Researcher: The target is a TfoX N-terminal domain-containing protein from Actinomycetes, with this sequence: MLQSPGLKTSGAFYAFATGNDLVVKLPAARVVQLIEAGTGRPCAPRPGRPMRQWVRLTPADAELCLAYLAEAREFVTGLATR

The starting antibody Fv, numbered sequentially along each chain, is: VH: QVQLQQSDAELVKPGASVKISCKASGYTYPVDYTHWAKQKPEQGLEWIGYIVNYHRGKKYNEKFKGKATLTADKSSSTAYMQLNSLTSEDSAVYFCKREDSKHWGQGTTLTVSS VL: DIQMTQSPASLSVSVGETVTITCRASENIDENLAWYQQKQGKSPQLLVYAADYLADGVPSRFSGSGSGTQYSLKINSLQSEDFGSYYCQHTYNGVHTFGGGTRLEIK

Predicted structure:
């Protein structure tokens, strides 16, 4: 089983790939929006305790994948400059 | 908060086409899906499909392929649904929903009458 | 391809009662299930997402549960504003399918 090493910006992880899924770090409000819409799934290492800024996505194509990666990279880069 | 405003009700003849709009106002994300649903009078909700506003990616419920065409204008934050070859079976309320909106659009009533 | 069977189709109950509405998927949908409330003449309103997460602003008397192919919406201590129609929806694999709906009427 291959495991993705993850992507970093400014020394912080913002994305991982696992199987057919993309796991990205986004603002908490954005994570809730994606899960409410059914586009994303919670990242919950314990039942009922989802990670607030991480969401699991299954983009339909490479363009969507790259777009979510860009959104996550921008978010995490912004955290580093604060 | 993102608000959705749909175009006004339409009364059209069988065989015509109609284009319903869904305009988002407020903050929007670069990647966002706009979903569409149909509801005939006294009946349940039916999902039509989605379009990704960022780059035109689309998915349709098989029942609506050929009937509905989804487009989007990124610069105006507006999604569109065109319905073709209208029949009385297309008479319904049509709703839009974006991922970044709390609420669905207010609905657009389409009446197809001879 | 995934079908949603929602029951009951209608229900007549009194204020203060507890109501359970169920939804069965023809295949495992891995908790990708939402519950909506719809008042006559209005747009649908999200109640529950991801099977058991309560949407912001929804009263705690609402709760969702289930996994695999079986899911439920429970309304404790029914209030007068809870009457209307209820729909489940799966969102598995980018396809969205609504259940047939449940009309909840005051007795």
């Amino acid at each position: 089983m291959l495991q993705s090493p993850g992507l970093k910006t400014s020394g912080a992880f913002y994305a991982f790939a696992t199987g057919n899924d993309l796991v990205v770090k986004l603002p908490a409000a954005r994570v809730v929006q994606l899960i409410e819409a059914g586009t994303g799934r919670p990242c919950a290492p314990r039942p009922g305790r989802p990670m607030r800024q991480w969401v699991r996505l299954t983009p339909a194509d490479a363009e969507l994948c790259l777009a979510y990666l860009a959104e996550a990279r921008e978010f995490v880069t912004g955290l580093a400059t604060r | 908060q993102v608000q959705l405003q749909q175009s006004d009700a339409e009364l059209v003849k069988p065989g015509a086409s109609v284009k319903i709009s869904c305009k988002a106002s407020g903050y929007t994300y670069p990647v966002d899906y706009t979903h569409w649903a149909k509801q005939k009078p006294e009946q349940g909700l039916e999902w039509i499909g989605y379009i990704v506003n960022y780059h035109r990616g689309k998915k349709y419920n098989e029942k609506f392929k050929g009937k509905a065409t989804l487009t989007a204008d990124k610069s105006s934050s507006t999604a569109y649904m065109q319905l073709n070859s209208l029949t009385s079976e297309d008479s319904a309320v049509y709703f839009c929903k974006r991922e970044d909106s709390k609420h669905w659009g207010q609905g657009t009533t389409l009446t197809v009458s001879s | 391809d995934i079908q949603m069977t929602q029951s009951p189709a209608s229900l007549s109950v009194s204020v203060g009662e507890t109501v359970t509405i169920t939804c069965r998927a023809s295949e495992n949908i891995d908790e990708n299930l939402a519950w909506y409330q719809q008042k006559q003449g209005k747009s649908p309103q999200l109640l529950v997402y991801a099977a058991d997460y309560l949407a912001d602003g929804v009263p705690s008397r609402f709760s969702g549960s289930g996994s695999g192919t079986q899911y439920s919406l429970k309304i404790n201590s029914l209030q007068s504003e809870d009457f209307g129609s209820y729909y489940c929806q799966h969102t598995y694999n980018g396809v969205h399918t609504f259940g047939g709906g449940t009309r909840l009427e005051i007795k």

Modeller: All structures and binding changes here are computational predictions, not experimental observations.

Researcher: What does heavy Y29L/H55Y do?

Modeller: Heavy Tyr29 lies against target Arg30 and Glu71, while heavy His55 touches target Glu63 and Leu64 and hydrogen-bonds to the latter's backbone. The mutant is expected to be a far weaker binder, so the starting design remains our template. It cannot be placed reliably on the target, and neither mutation can be singled out.

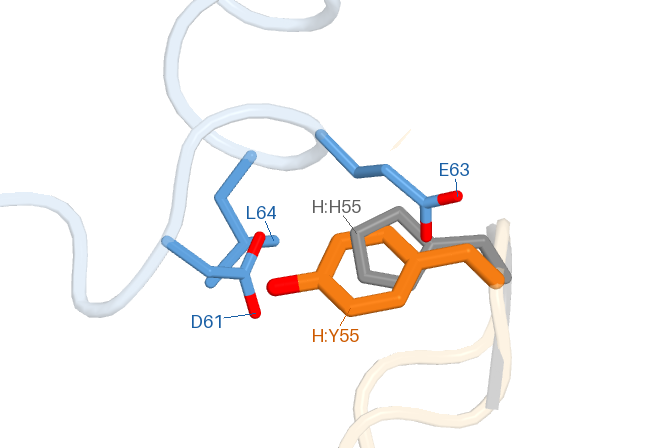
Heavy H55Y is overlaid on the earlier pose, with the old side chain gray, the new one orange, and target Asp61, Glu63 and Leu64 blue. Dashes in these pictures mark polar contacts in a single prediction; some don't hold up in repeat predictions, and the text doesn't count them.

Researcher: And heavy H55N/light N32Q?

Modeller: Heavy His55 has those same contacts, and light Asn32 rests against target Arg41. This pair is predicted to boost binding and becomes the template. Light Gln32 still meets target Arg41, but heavy Asn55 has no stable partner, and heavy Asp32 loses its salt bridge to target Arg30. The contacts don't explain the gain.

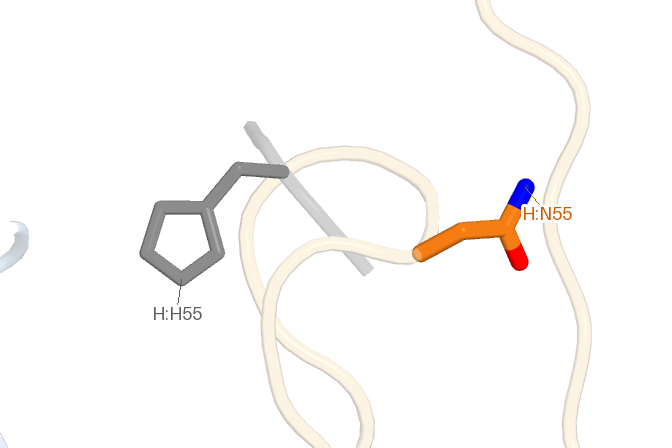
Heavy H55N is shown with the old binder overlaid on the new pose.

Researcher: How does heavy Y33W/light D56Q fare?

Modeller: Heavy Tyr33 grazes target Thr39, Leu64 and Tyr68, and light Asp56 makes no lasting contact. The mutant is a much poorer predicted binder and is dropped. No dependable pose emerges. Tryptophan may be too bulky here, though the light mutation could also contribute.

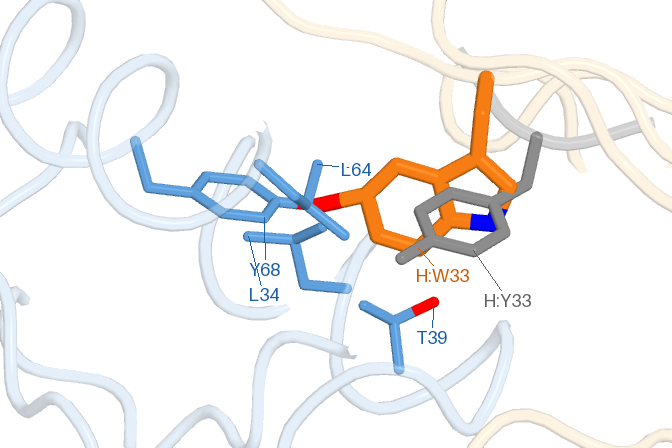
Heavy Y33W is shown with target Leu34, Thr39, Leu64 and Tyr68.

Researcher: What about light T91V?

Modeller: Light Thr91 sits against target Gly38. Valine is predicted to diminish binding, so threonine stays. The valine touches target Ala37 as well as Gly38, but packing is lost between heavy Glu99 and target Thr39, and between light Ala50 and target Pro42. Swapping a hydroxyl for a methyl may disturb the neighbouring fit.

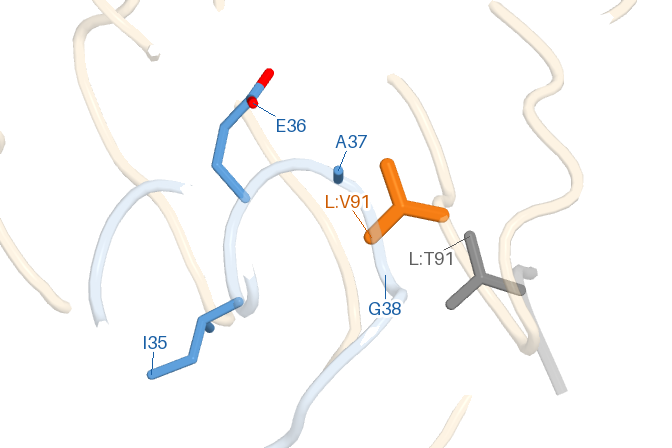
Light T91V appears beside target Ile35, Glu36, Ala37 and Gly38.

Researcher: What happens with light Y49L/D56Y?

Modeller: Light Tyr49, a framework residue, leans on target Ile35 and Glu36, while light Asp56 has no regular partner. A much weaker binder is expected, and the template stands. Losing the aromatic ring against the target helix might be responsible, but with two mutations and no trustworthy pose, that is conjecture.

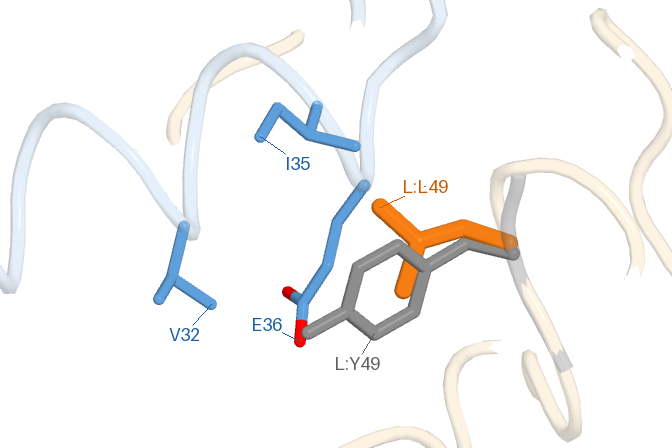
Light Y49L is overlaid on the earlier pose near target Val32, Ile35 and Glu36.

Researcher: And heavy G57Y?

Modeller: Heavy Gly57, in CDR-H2, makes no consistent contact. The mutant is a better predicted binder and takes over as the template. The tyrosine reaches target Ala60, and heavy Tyr33 settles against target Thr39. Heavy Asn55 now hydrogen-bonds to target Asp61 and touches target Leu64, although heavy Glu99 loses its packing against target Thr39. The ring probably extends the interface and helps seat its loop.

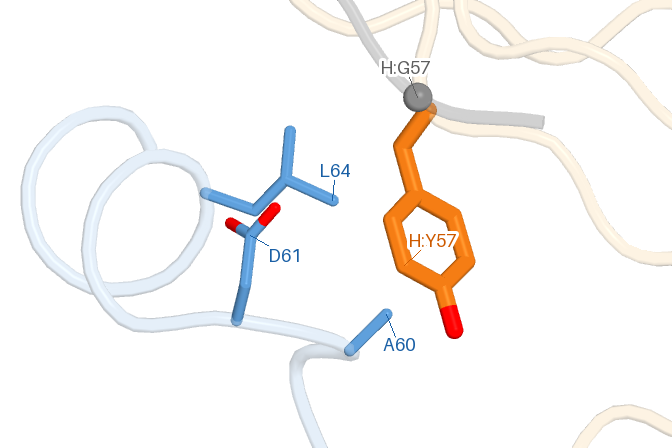
Heavy G57Y is drawn with target Ala60, Asp61 and Leu64.

Researcher: What does light A50L do?

Modeller: Light Ala50 fits against target Pro42. Leucine is predicted to diminish binding sharply and is not kept. It only brushes target Ile35 and Pro42, and light Tyr53 loses its hold on target Pro42 and Pro50, although heavy Glu99 regains its packing against target Thr39. The site seems to have room for only a small side chain.

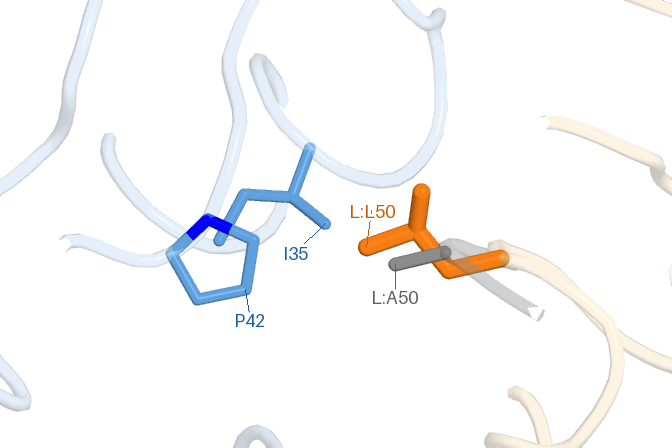
Light A50L is shown beside target Ile35 and Pro42.

Researcher: How about heavy Y57N/light Y49M?

Modeller: Heavy Tyr57 touches target Ala60, and light Tyr49 covers target Ile35 and Glu36. This mutant is expected to be a weaker binder, so both tyrosines remain. Heavy Asn57 hydrogen-bonds to target Asp61, light Met49 keeps its predecessor's partners, and heavy Tyr29 gains contact with target Glu71. Broad rings may fit these surfaces better, but either replacement could account for the loss.

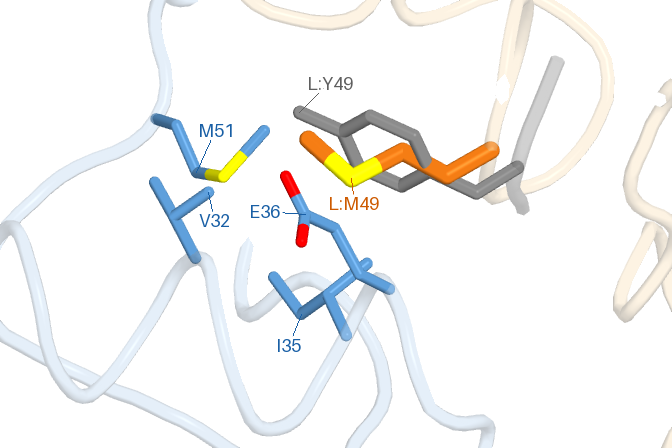
Light Y49M appears with target Val32, Ile35, Glu36 and Met51.

Researcher: What comes of light Q32D?

Modeller: Light Gln32 lies along target Arg41. Predicted binding is about the same, and the template keeps glutamine. Aspartate preserves the contact and adds a salt bridge to that arginine. The cost of stripping water from the charges may cancel their attraction.

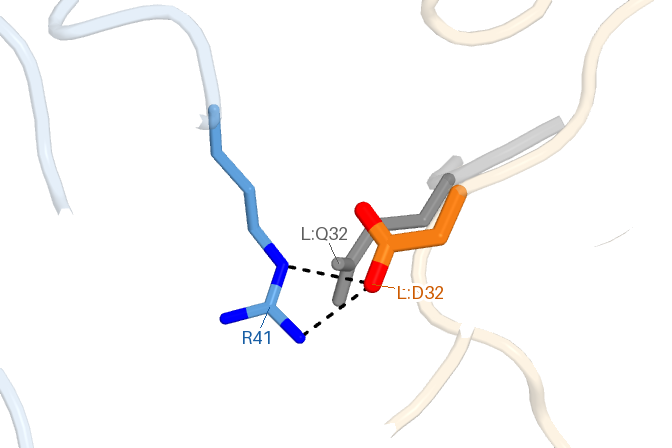
Light Q32D is shown with target Arg41.

Researcher: And heavy Y29E/light A50L?

Modeller: In this template, heavy Tyr29 meets target Arg30 and Gln33, and light Ala50 meets target Pro42. The pair gives a far poorer predicted binder and is set aside. It has no reliable placement. Light A50L is already very costly alone, so this says little about the glutamate.

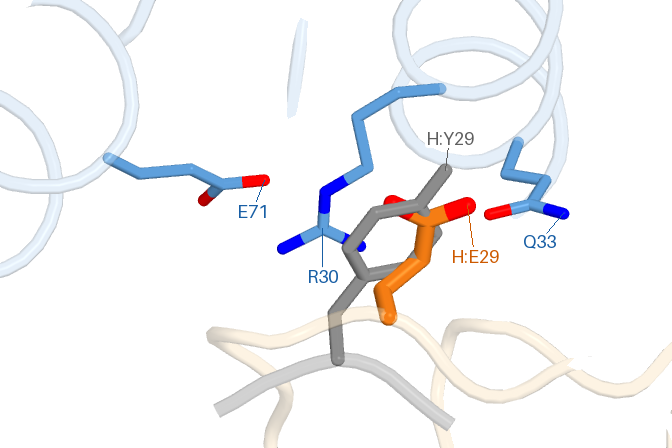
Heavy Y29E is drawn near target Arg30, Gln33 and Glu71.

Researcher: What is the effect of heavy Y54D?

Modeller: Heavy Tyr54 spans target Glu63, Leu64 and Ala67 on a helix. The mutation is predicted to diminish binding greatly, so tyrosine stays. Aspartate finds no steady partner and the binder shifts, separating heavy Tyr33 from target Thr39 and heavy Asn55 from target Asp61 and Leu64. Likely causes are lost hydrophobic packing and repulsion from target Asp61 and Glu63.

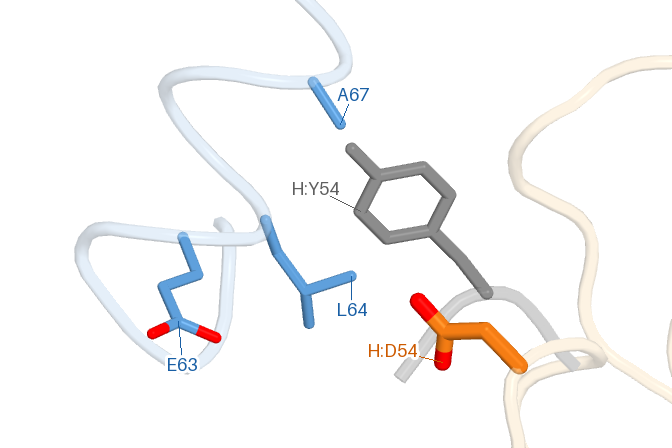
Heavy Y54D appears with target Glu63, Leu64 and Ala67.

Researcher: How does heavy E99T fare?

Modeller: Heavy Glu99, in CDR-H3, forms a salt bridge with target Arg30, touches target Ala37 and hydrogen-bonds to target Thr39. The mutant is expected to be a stronger binder and becomes the template. Threonine gives up the salt bridge, keeps the other two contacts and adds packing against target Leu34. Its methyl and hydroxyl plausibly suit this partly hydrophobic spot better than a charge does.

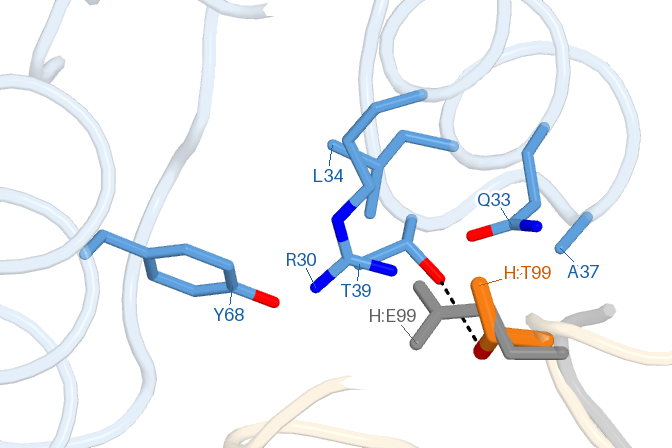
Heavy E99T is shown among target Arg30, Leu34, Ala37 and Thr39.

Researcher: What about heavy D100S/light H96R?

Modeller: Heavy Asp100 skims target Gln33, and light His96 rests on target Gly38. Expected binding hardly changes, and the template is retained. Heavy Ser100 makes the same glancing contact, while light Arg96 hydrogen-bonds to the backbone of target Ala37. Heavy Tyr29 and Val31 pick up target Glu71 and Leu64, respectively. These additions may simply offset the lost histidine packing.

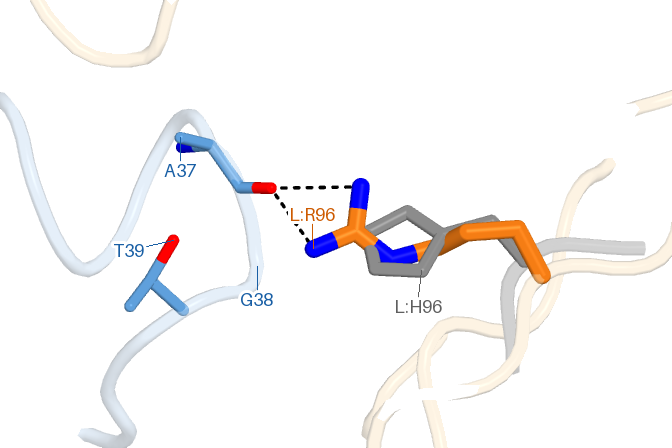
Light H96R is drawn beside target Ala37, Gly38 and Thr39.

Researcher: And heavy Y33E/Y57F?

Modeller: Heavy Tyr33 contacts target Thr39, and heavy Tyr57 contacts target Ala60. This is a comparable predicted binder and is not carried forward. Heavy Glu33 both touches and hydrogen-bonds to target Thr39, heavy Phe57 stays on target Ala60, and light Asp52 reaches target Pro47. The hydroxyl of heavy Tyr57 looks dispensable, though the mutations could be compensating for each other.

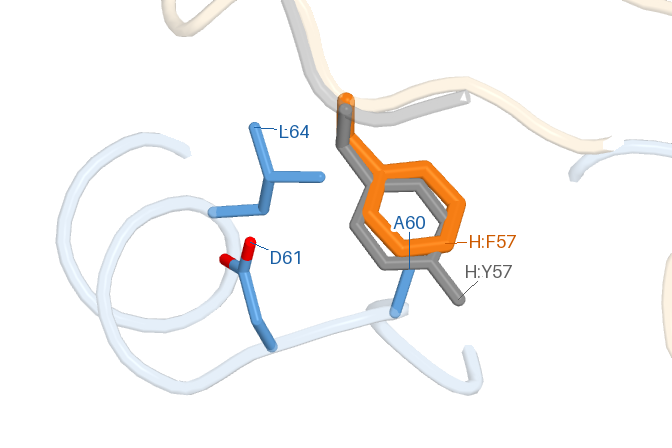
Heavy Y57F appears with target Ala60, Asp61 and Leu64.

Researcher: What does heavy P30A do?

Modeller: Heavy Pro30 has no persistent contact with the target. With alanine, a far weaker binder is expected, so proline stays. There is no convincing pose to inspect. Proline restricts the backbone, and may hold CDR-H1 in a shape that presents its neighbours to the target.

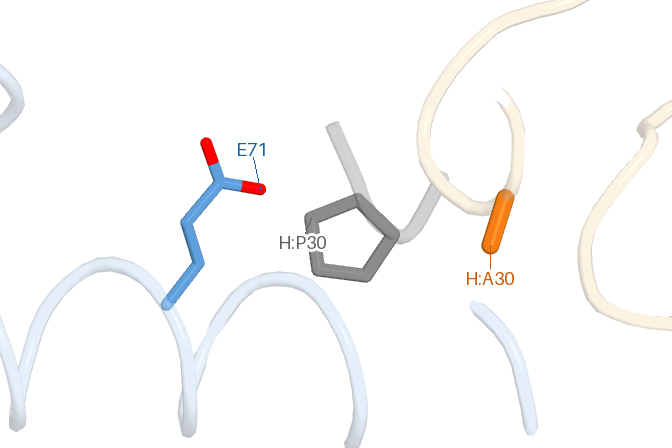
Heavy P30A is overlaid on the earlier pose near target Glu71.

Researcher: How about light Y53R?

Modeller: Light Tyr53 lies against target Pro42 and Pro50. Predicted binding is essentially level, leaving the template as it is. Arginine keeps only the contact with target Pro42, perhaps through its hydrocarbon stem, which suggests that touching target Pro50 is optional.

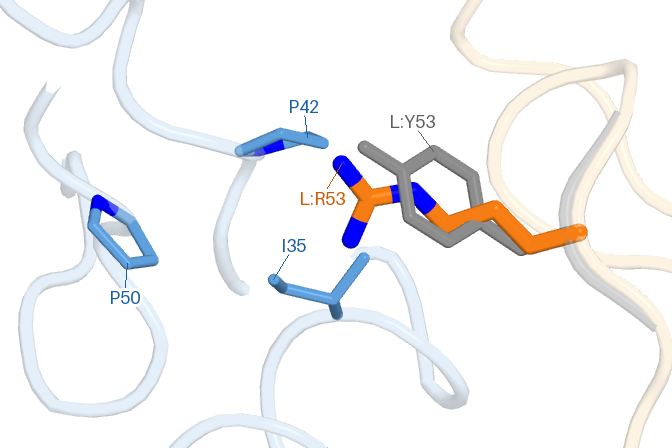
Light Y53R is shown with target Ile35, Pro42 and Pro50.

Researcher: Which design is best overall?

Modeller: The template carrying heavy H55N/G57Y/E99T and light N32Q is a far better predicted binder than the start, with a confidently modelled interface. Its sequence is: VH: QVQLQQSDAELVKPGASVKISCKASGYTYPVDYTHWAKQKPEQGLEWIGYIVNYNRYKKYNEKFKGKATLTADKSSSTAYMQLNSLTSEDSAVYFCKRTDSKHWGQGTTLTVSS VL: DIQMTQSPASLSVSVGETVTITCRASENIDEQLAWYQQKQGKSPQLLVYAADYLADGVPSRFSGSGSGTQYSLKINSLQSEDFGSYYCQHTYNGVHTFGGGTRLEIK

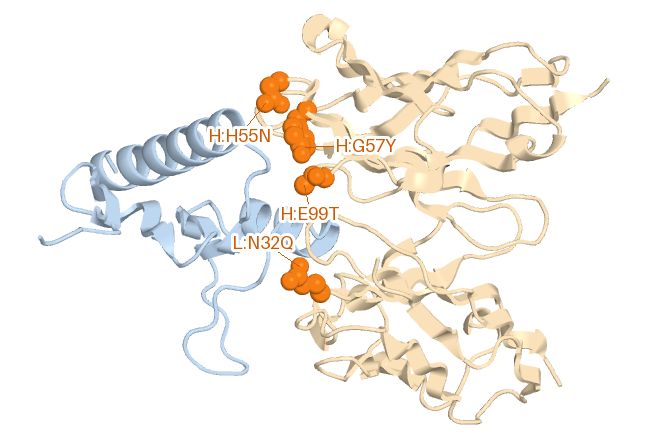
The final complex shows the target in pale blue and the binder in pale orange, with side chains that differ from the start as orange spheres.

Researcher: What does this target want from a binder?

Modeller: The predictions favor aromatic rings at heavy 54 and 57, covering target Leu64, Ala67 and Ala60, with heavy Asn55 between them hydrogen-bonding to target Asp61 and Glu63. At heavy 99 they favor a compact, neutral side chain that packs against target Leu34 and Ala37 while hydrogen-bonding to target Thr39.

On the light chain, they favor small Ala50 against target Pro42 and polar Thr91 against target Gly38. Keeping light Tyr49 on target Ile35 and Glu36, and heavy Tyr29 on target Arg30, seems prudent, though that evidence comes only from paired mutations. Light 32 and 53 are more tolerant, and an added salt bridge need not improve predicted binding. The predictions argue against enlarging light Ala50, putting an acid at heavy 54, or replacing heavy Pro30, which appears to support the interface without steadily touching the target.